# Mutating a nanobody against a Pseudomonadota restriction endonuclease

The target was a restriction endonuclease from Pseudomonadota, possibly a single domain of it: MVRPMYEAQADRNNEQRVTELLAERGYSLDKLPMSFGLDVAITDDFEEKIVAFAEIKARTFEMNKYPTAMINLHKVIRAHDISACTGLPTYFIVLYLDALVRINFASEFEVKMGGRSDRGDPQDRDVCAFYPIEGFTVVSQF

The starting nanobody, numbered sequentially along its chain: QVQLVESGGGLVQPGRSLRLSCAASGYTLSDKAIAWYRQAPGKQRELVASINGDGITYYADSVKGRFTISRDNGKNTVYLQMNSLKPEDTAVYYCNVWFLDYWGQGTQVTVSS

Here is the predicted structure of the unmutated complex.
């Protein structure tokens, strides 16, 4: 009970922080239904048009702790489908303790088994994409 | 098709000024959010300044009060006026339109006594 509530609140707080940081740069975020497969649409405030879609992840560590940023491959596949259908880019956005960064999902990545191993449950493992940190663009530094 | 060409870099002494230019071809910069980034050797690109379509600006803390971003839509060009330059401003400078994945060769700025 408590875990789902805290997880939902943490997600809203992180999305609000990203929303505020992008608003300073002239972009608005709209939360999408879970069935869409990515978290948000990104709108250029001046043109009032959707210019991208994105998945947002938050980390409890600094950007350069690991050489890559990991995301489940299912998200990458979905992002590519959305780009193919819409002609719009899709971004993997990561909120680190020291930076907000983004990379286009179409960028090069390595495919490996990954996932949570802190519980020792084989079902928590999944096929993941690993994006090199050097490929990310910094949106904001803290 | 799209090209963003940075220019105006050079070698200068600390405390001096430079003005960088970002000229676009195959793409209209007017009313776009555009940003300047810089990358020092062995470091990641970092955001320096941005200007949105409404003319609202953002500056990284390290350059606030020293750098000014501006736009001339008639020339399809965005500028970065860099005053009071410091050695830590030494980097290759790039302009970029957010959510357009194009990076030019950049322009080198070197601040050294």
């Amino acid at each position: 009970m408590v875990r789902p509530m805290y997880e939902a609140q943490a997600d809203r707080n992180n999305e609000q922080r990203v929303t505020e940081l992008l608003a300073e740069r002239g972009y608005s975020l709209d939360k999408l239904p879970m069935s869409f497969g990515l978290d948000v649409a990104i709108t250029d405030d001046f043109e009032e048009k959707i210019v991208a879609f994105a998945e947002i992840k938050a980390r409890t560590f600094e950007m350069n702790k690991y050489p890559t940023a990991m995301i489940n491959l299912h998200k990458v596949i979905r992002a590519h489908d959305i780009s193919a259908c819409t002609g719009l880019p899709t971004y993997f956005i990561v909120l680190y303790l020291d930076a907000l960064v983004r990379i286009n999902f179409a960028s090069e990545f390595e495919v490996k088994m990954g996932g949570r191993s802190d519980r020792g449950d084989p079902q928590d493992r999944d096929v993941c994409a690993f994006y090199p940190i050097e490929g990310f663009t910094v949106v904001s530094q803290f | 098709q799209v090209q963003l060409v940075e220019s105006g870099g050079g070698l200068v002494q600390p405390g001096r000024s430079l003005r960088l230019s970002c000229a676009a071809s195959g793409y209209t910069l007017s009313d776009k959010a555009i940003a300047w980034y810089r990358q020092a050797p062995g470091k990641q690109r970092e955001l320096v300044a941005s200007i949105n379509g409404d003319g609202i600006t953002y500056y990284a803390d390290s350059v606030k009060g020293r750098f000014t971003i501006s736009r001339d839509n008639g020339k399809n060009t965005v500028y970065l006026q860099m005053n009071s330059l410091k050695p830590e401003d030494t980097a290759v400078y790039y302009c970029n339109v957010w959510f357009l994945d194009y990076w030019g060769q950049g322009t080198q700025v070197t601040v050294s006594s």

Every structure and binding outcome here came from prediction, and none was measured.

## p.Asn52Asp, p.Tyr58Gln and p.Asp101Asn

The first candidate combined p.Asn52Asp and p.Tyr58Gln in CDR2 with p.Asp101Asn in CDR3, and underperformed the starting design in silico. It could not be placed reliably on the target. Originally, the nanobody's Tyr58 had rested against the target's Arg25, while its Asp101 formed a salt bridge with target Arg102 and a hydrogen bond with Asn104. Giving up that ring or that charge may have hurt, but the mutations were not tested separately.

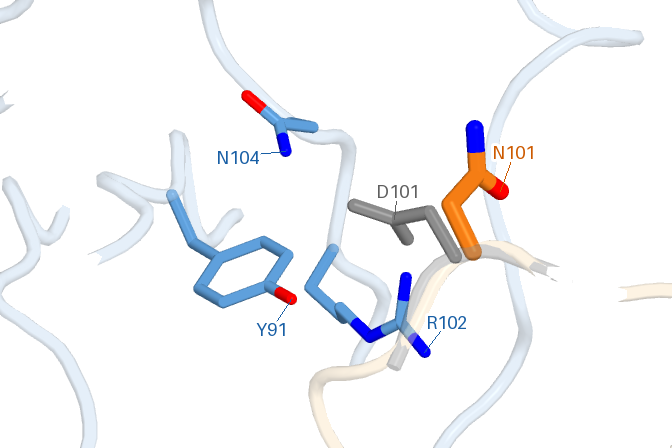
p.Asp101Asn laid onto the earlier pose, with the old side chain gray, the new one orange, and target Tyr91, Arg102 and Asn104 blue. Dashes in these pictures mark polar contacts in a single prediction; only those that persist from model to model count as bonds in the text.

## p.Phe99Leu

With p.Phe99Leu in CDR3, computed binding stayed about level. Phenylalanine had packed against the target's Tyr27, Ile42 and Tyr91. Leucine lost Ile42 but kept both tyrosines and the backbone hydrogen bond to Tyr91, suggesting that this hydrophobic patch did not need an aromatic partner. The starting design remained the incumbent.

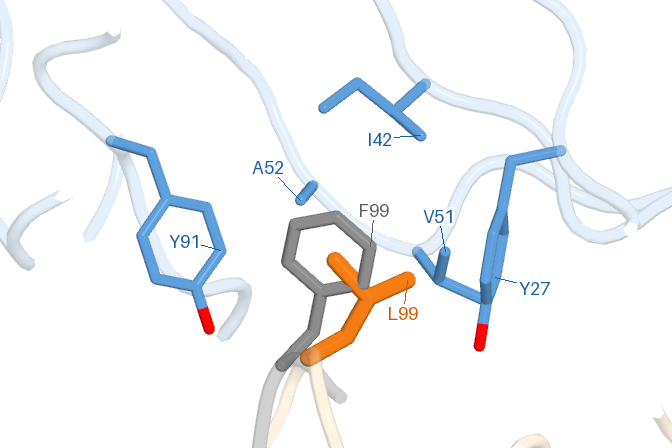
p.Phe99Leu beside target Tyr27, Ile42 and Tyr91.

## p.Ile56Ser

Computed binding went up with p.Ile56Ser in CDR2, making this candidate the incumbent. Neither isoleucine nor serine touched the target consistently. The nanobody's Trp98 picked up packing against target Val139, but nothing at the mutated position explained the gain.

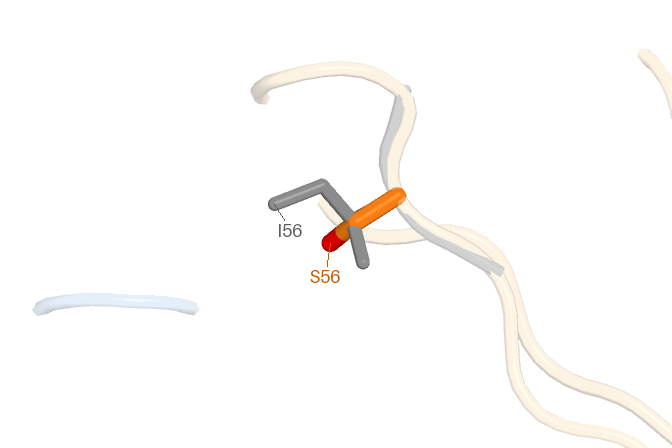
p.Ile56Ser with the old binder laid onto the new pose and no target residue near enough to draw.

## p.Phe99Leu with Ser56 in place

On the new background, p.Phe99Leu left computed binding essentially unchanged. Leucine matched phenylalanine's packing on target Tyr27, Ile42 and Tyr91, and traded contact with Arg102 for a backbone hydrogen bond to Tyr91. The incumbent kept Phe99.

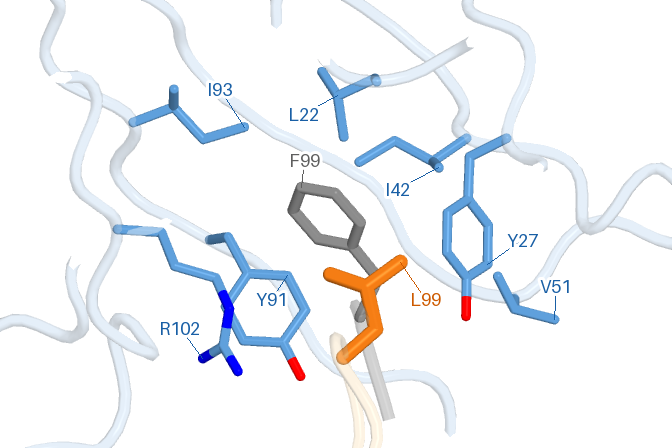
p.Phe99Leu among target Tyr27, Ile42, Tyr91 and Arg102.

## p.Asp31Gly, p.Tyr58Asn and p.Phe99Leu

Together, p.Asp31Gly in CDR1, p.Tyr58Asn and p.Phe99Leu outperformed the incumbent in silico, and all were carried forward. Nanobody position 31 only grazed the target before and after, and Asn58 gave up the tyrosine's contact with target Gln141. Leu99 sat against target Tyr27 and Tyr91, with a backbone hydrogen bond to the latter. These contacts offered no clear explanation. Since leucine alone had been neutral, the other mutations or the combination probably mattered.

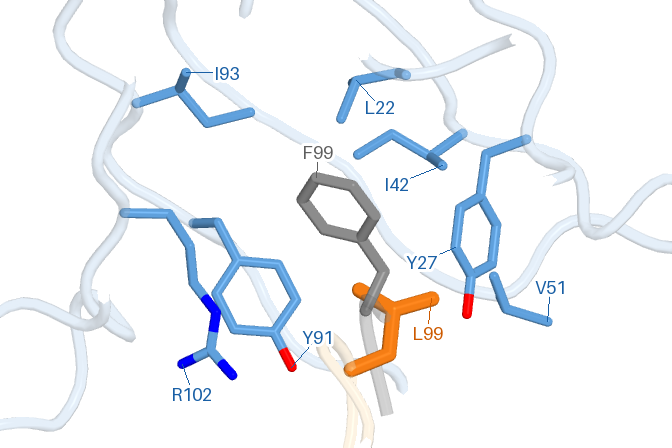
p.Phe99Leu with target Tyr27, Ile42 and Tyr91 nearby.

## p.Leu99Pro

Computed binding went down with p.Leu99Pro, which was discarded. Proline kept leucine's contacts with target Tyr27 and Tyr91 and added Val51 and Ala52, so lost packing was no obvious culprit. However, the neighboring nanobody Trp98 lost its backbone hydrogen bond to target Arg102. Proline restricts the backbone and may have bent CDR3 unfavorably.

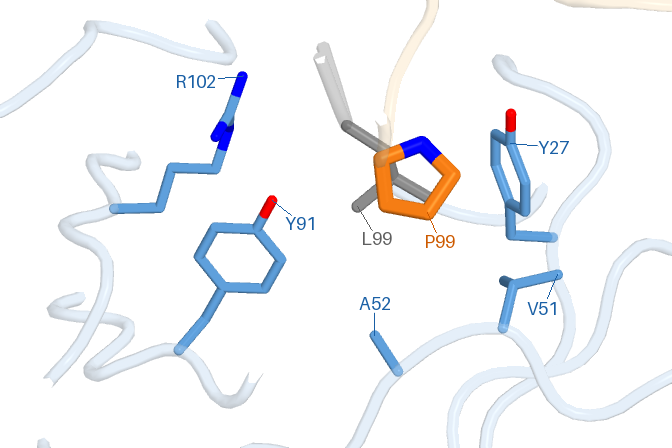
p.Leu99Pro next to target Tyr27, Val51, Ala52 and Tyr91.

## p.Lys32Met, p.Asn52Asp and p.Leu99Arg

The candidate carrying p.Lys32Met, p.Asn52Asp and p.Leu99Arg underperformed badly in silico. No dependable pose emerged, and the incumbent stayed. Each mutation had a plausible cost. Methionine could not replace the salt bridges from the nanobody's Lys32, in CDR1, to target Asp44 and Glu47. Aspartate put a negative charge where Asn52 had touched target Glu24, and arginine brought a charge to leucine's hydrophobic patch.

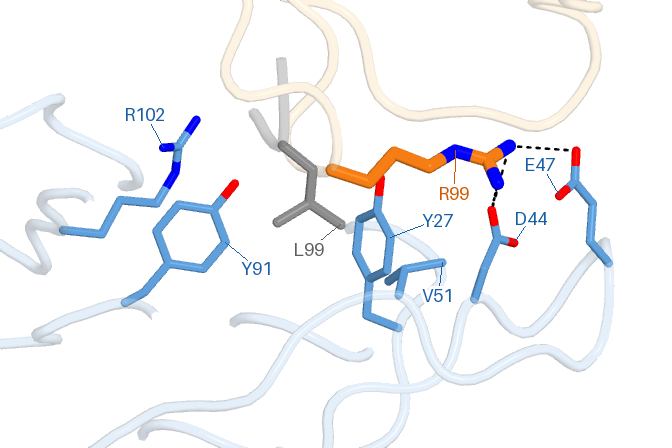
p.Leu99Arg with target Tyr27, Val51, Tyr91 and Arg102.

## p.Ala33Ser, p.Leu99Phe and p.Asp101Arg

Combining p.Ala33Ser in CDR1 with p.Leu99Phe and p.Asp101Arg sent computed binding sharply down. This candidate also lacked a credible pose and was dropped. The nanobody's Ala33 had packed on target Arg25, and phenylalanine had already been tolerated at 99. The likeliest suspect was Arg101, which replaced a salt-bridge partner of target Arg102 with a like charge.

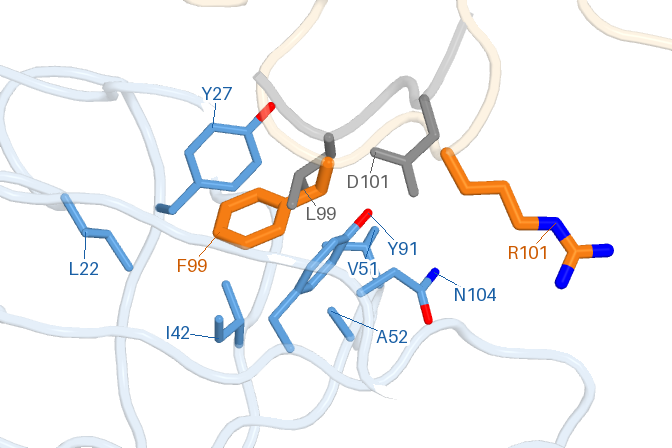
p.Leu99Phe and p.Asp101Arg with target Tyr27, Ile42, Tyr91 and Asn104.

## p.Trp98Asp

On its own, p.Trp98Asp in CDR3 outperformed the incumbent in silico and replaced it. Tryptophan had spread across the target's Leu22, Tyr27, Ile42, Ile93, Arg102 and Val139. The much smaller aspartate instead formed salt bridges with target Arg25 and Arg102. The pose shifted, with the nanobody's framework Gln44 gaining a hydrogen bond to the backbone of target Ile133. Matching the local positive charge was apparently worth more than broad packing, though the new pose may have contributed.

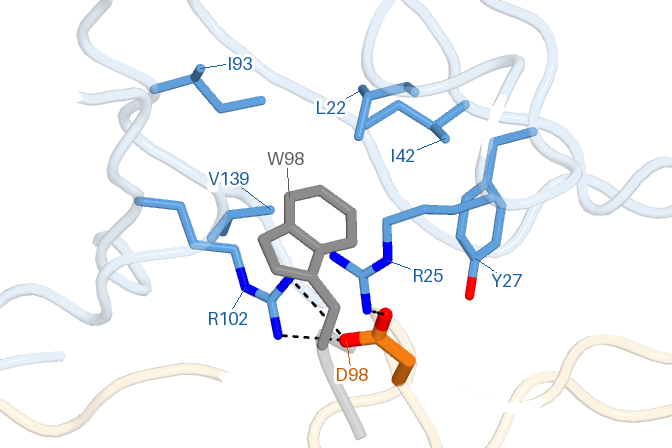
p.Trp98Asp with target Arg25, Tyr27, Ile42 and Arg102.

## p.Leu99Tyr and p.Leu100Arg

The CDR3 pair p.Leu99Tyr and p.Leu100Arg pushed computed binding up, and both entered the incumbent. Tyrosine kept leucine's packing partners and added target Ala52, but lost the backbone hydrogen bond to Tyr91. Arginine preserved Leu100's contact with target Val51 and added a salt bridge to Glu47. Its long, greasy stem and charged tip seemed well suited to that mixed surface, although the pairing left the credit uncertain.

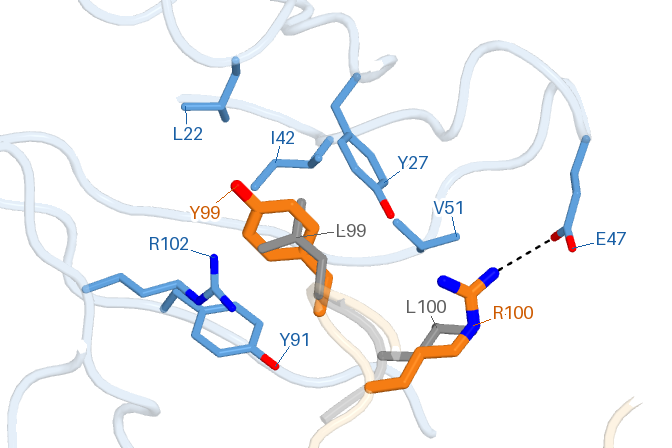
p.Leu99Tyr and p.Leu100Arg facing target Tyr27, Glu47, Val51 and Tyr91.

## p.Gly31Val, p.Lys32Asn and p.Arg100Asp

With p.Gly31Val, p.Lys32Asn and p.Arg100Asp, the nanobody underperformed by a wide margin in silico. It found no convincing pose, and the mutations were discarded. Nanobody Gly31 had merely brushed target Phe46, whereas Lys32 and Arg100 had both formed salt bridges with target Glu47. Neutralizing one charge and reversing the other probably spoiled the match to that acidic loop.

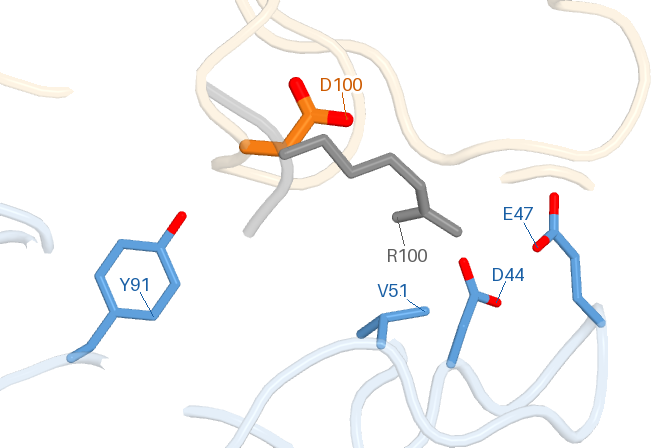
p.Arg100Asp laid onto the earlier pose, near target Asp44, Glu47 and Val51.

## p.Tyr99Leu and p.Arg100Asp

Computed binding went down steeply for p.Tyr99Leu with p.Arg100Asp, so the incumbent held. Leucine still packed well into the hydrophobic patch. Aspartate kept contact with target Val51 and hydrogen-bonded to Tyr27, but it lost arginine's salt bridge and sat close to the target's acidic Asp44 and Glu47. The nanobody's framework Arg45 and Leu47 also lost their backbone hydrogen bonds with target Val138. With leucine tolerated earlier, charge repulsion was the more likely cause.

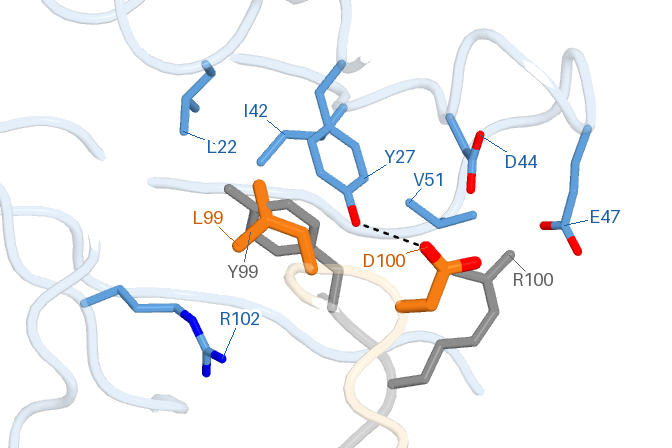
p.Tyr99Leu and p.Arg100Asp with target Tyr27, Ile42, Asp44 and Glu47.

## p.Asp54His, p.Asn58Tyr and p.Tyr99Leu

A candidate with p.Asp54His and p.Asn58Tyr in CDR2, plus p.Tyr99Leu, outperformed the incumbent in silico and took over. Histidine packed against target Phe46 and tyrosine against target Arg25, where their predecessors had made only glancing contact. Flat rings suit both an aromatic neighbor and an arginine. Leu99 regained the backbone hydrogen bond to target Tyr91, and the nanobody's Asp98 gained a hydrogen bond to target Tyr27. Any of these changes could have helped.

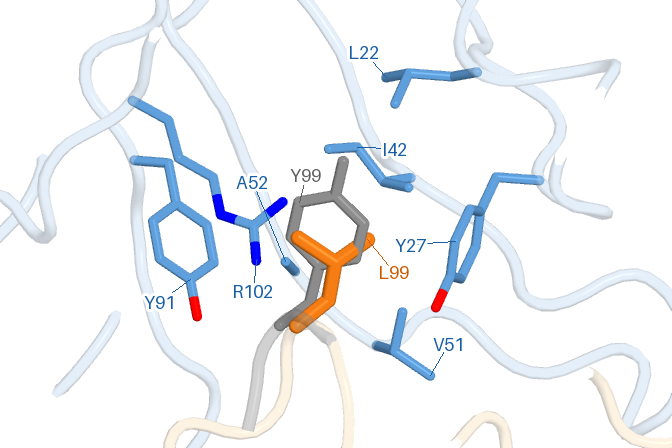
p.Tyr99Leu amid target Tyr27, Ile42, Val51, Tyr91 and Arg102.

## p.Asn52Gln, p.Gly53Ala and p.Asn96Asp

Adding p.Asn52Gln and p.Gly53Ala in CDR2 and p.Asn96Asp in CDR3 drove computed binding far down, and none was kept. All the original residues had lain at the fringe of the interface. Gln52 now packed on target Arg25 and hydrogen-bonded to its backbone, Ala53 met target Phe46, and Asp96 made no lasting contact. The contacts did not account for the drop, though replacing a flexible glycine may have strained the loop.

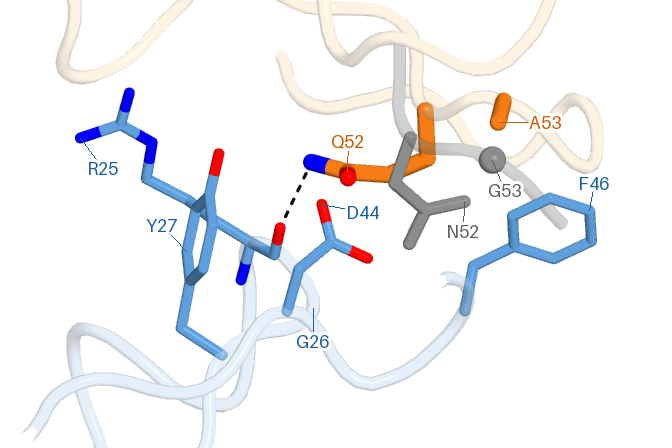
p.Asn52Gln and p.Gly53Ala near target Arg25, Gly26 and Phe46.

## p.Gly53Val and p.Arg100Tyr

The combination of p.Gly53Val and p.Arg100Tyr underperformed in silico and was set aside. Where glycine had skimmed target Phe46, valine packed on Arg25 and made a backbone hydrogen bond with Glu24. Tyrosine packed on target Tyr27, Asp44 and Val51 and hydrogen-bonded to Asp44, but arginine's salt bridge to Glu47 was gone. The pose also shifted, breaking the backbone link between nanobody Arg45 and target Val138. The new contacts apparently did not make up for those losses.

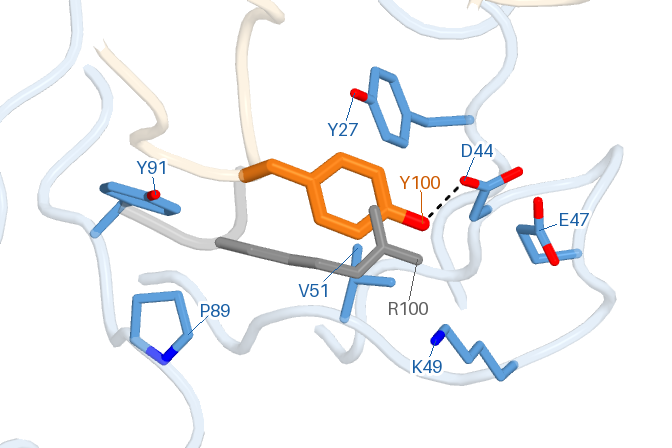
p.Arg100Tyr beside target Tyr27, Asp44, Glu47 and Val51.

## p.Arg100Leu

Reverting through p.Arg100Leu brought computed binding down, so arginine stayed. Leucine lost both the salt bridge to target Glu47 and the packing on Val51, and only brushed Pro89 and Tyr91. This single mutation isolated arginine's value and supported the idea that the position benefited from a positive charge.

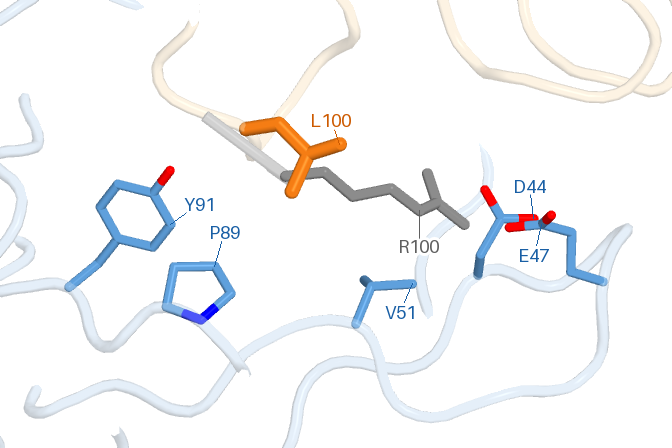
p.Arg100Leu with target Glu47, Val51, Pro89 and Tyr91.

## p.Leu99Ala

Trimmed by p.Leu99Ala, the nanobody underperformed the incumbent in silico, and leucine was retained. Leucine had reached target Tyr27, Ile42, Val51, Tyr91 and Arg102, while alanine reached only Val51. Its neighbors suffered too: nanobody Asp98 lost its hydrogen bond to target Tyr27, and Arg100 its salt bridge to target Glu47. Leucine seemed to both fill the patch and hold the loop in position.

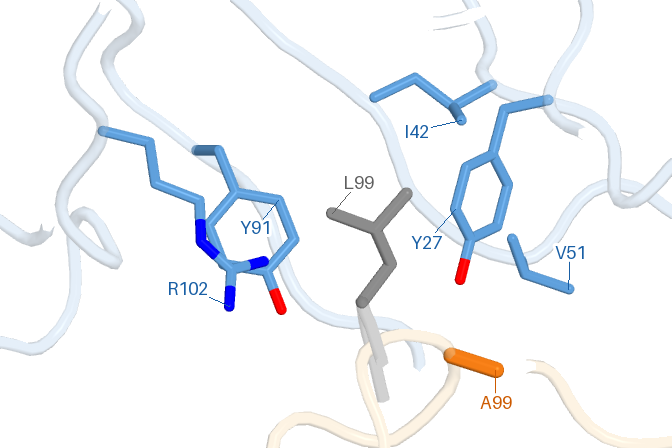
p.Leu99Ala against target Tyr27, Ile42, Val51 and Tyr91.

## p.Leu99Gly

Computed binding went down heavily with p.Leu99Gly, and the incumbent stood. No trustworthy pose remained. Glycine offered no side chain to replace leucine's packing and probably made CDR3 floppier, which could explain why it fared worse than alanine.

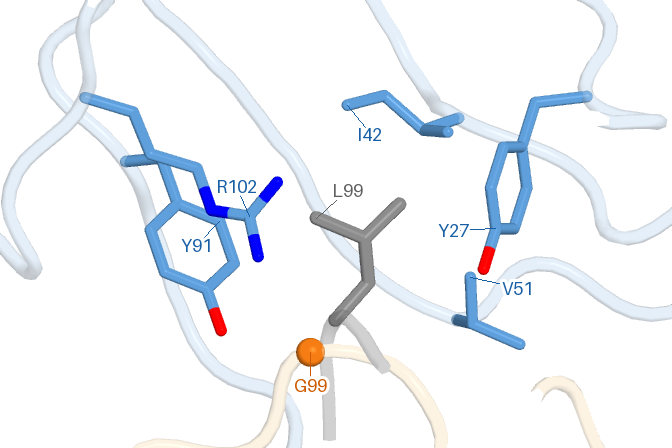
p.Leu99Gly laid onto the earlier pose, with target Tyr27, Ile42, Val51 and Tyr91.

## The resulting nanobody

The best design overall was the incumbent established by p.Asp54His, p.Asn58Tyr and p.Tyr99Leu. It far outperformed the start in silico and had a confidently predicted interface. Its net mutations were p.Asp31Gly, p.Asp54His, p.Ile56Ser, p.Trp98Asp, p.Phe99Leu and p.Leu100Arg.

Its sequence: QVQLVESGGGLVQPGRSLRLSCAASGYTLSGKAIAWYRQAPGKQRELVASINGHGSTYYADSVKGRFTISRDNGKNTVYLQMNSLKPEDTAVYYCNVDLRDYWGQGTQVTVSS

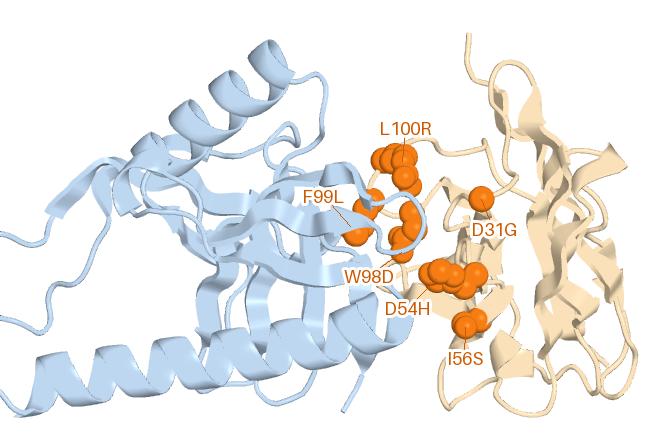
The whole final complex, with the target pale blue, the binder pale orange and side chains that differ from the start as orange spheres.

## What this target wants from a binder

The predictions favored a CDR3 with a hydrophobic anchor between opposite charges. Nanobody position 99 needed a sizeable side chain against target Tyr27, Ile42, Val51 and Tyr91. Leucine served well, and phenylalanine and tyrosine were tolerated. On one side, Asp98 paired with target Arg102 and Tyr27, with Asp101 hydrogen-bonding to target Asn104. On the other, Arg100 joined CDR1's Lys32 in pairing with target Glu47.

Around that core, the favored design placed the rings of His54 and Tyr58 on target Phe46 and Arg25, though neither was tested alone. Its framework also carried part of the interface: Tyr37 and Gln44 hydrogen-bonded to target Arg102 and Ile133, while Arg45 and Leu47 made backbone hydrogen bonds with target Val138.

The predictions disfavored alanine, glycine or proline at nanobody position 99, and giving up the positive charge at 100, especially for an acid facing target Asp44 and Glu47. Candidates that replaced Lys32, Asn52, Gly53 or Asp101 also lost computed binding, but always alongside other mutations, so those warnings were less certain.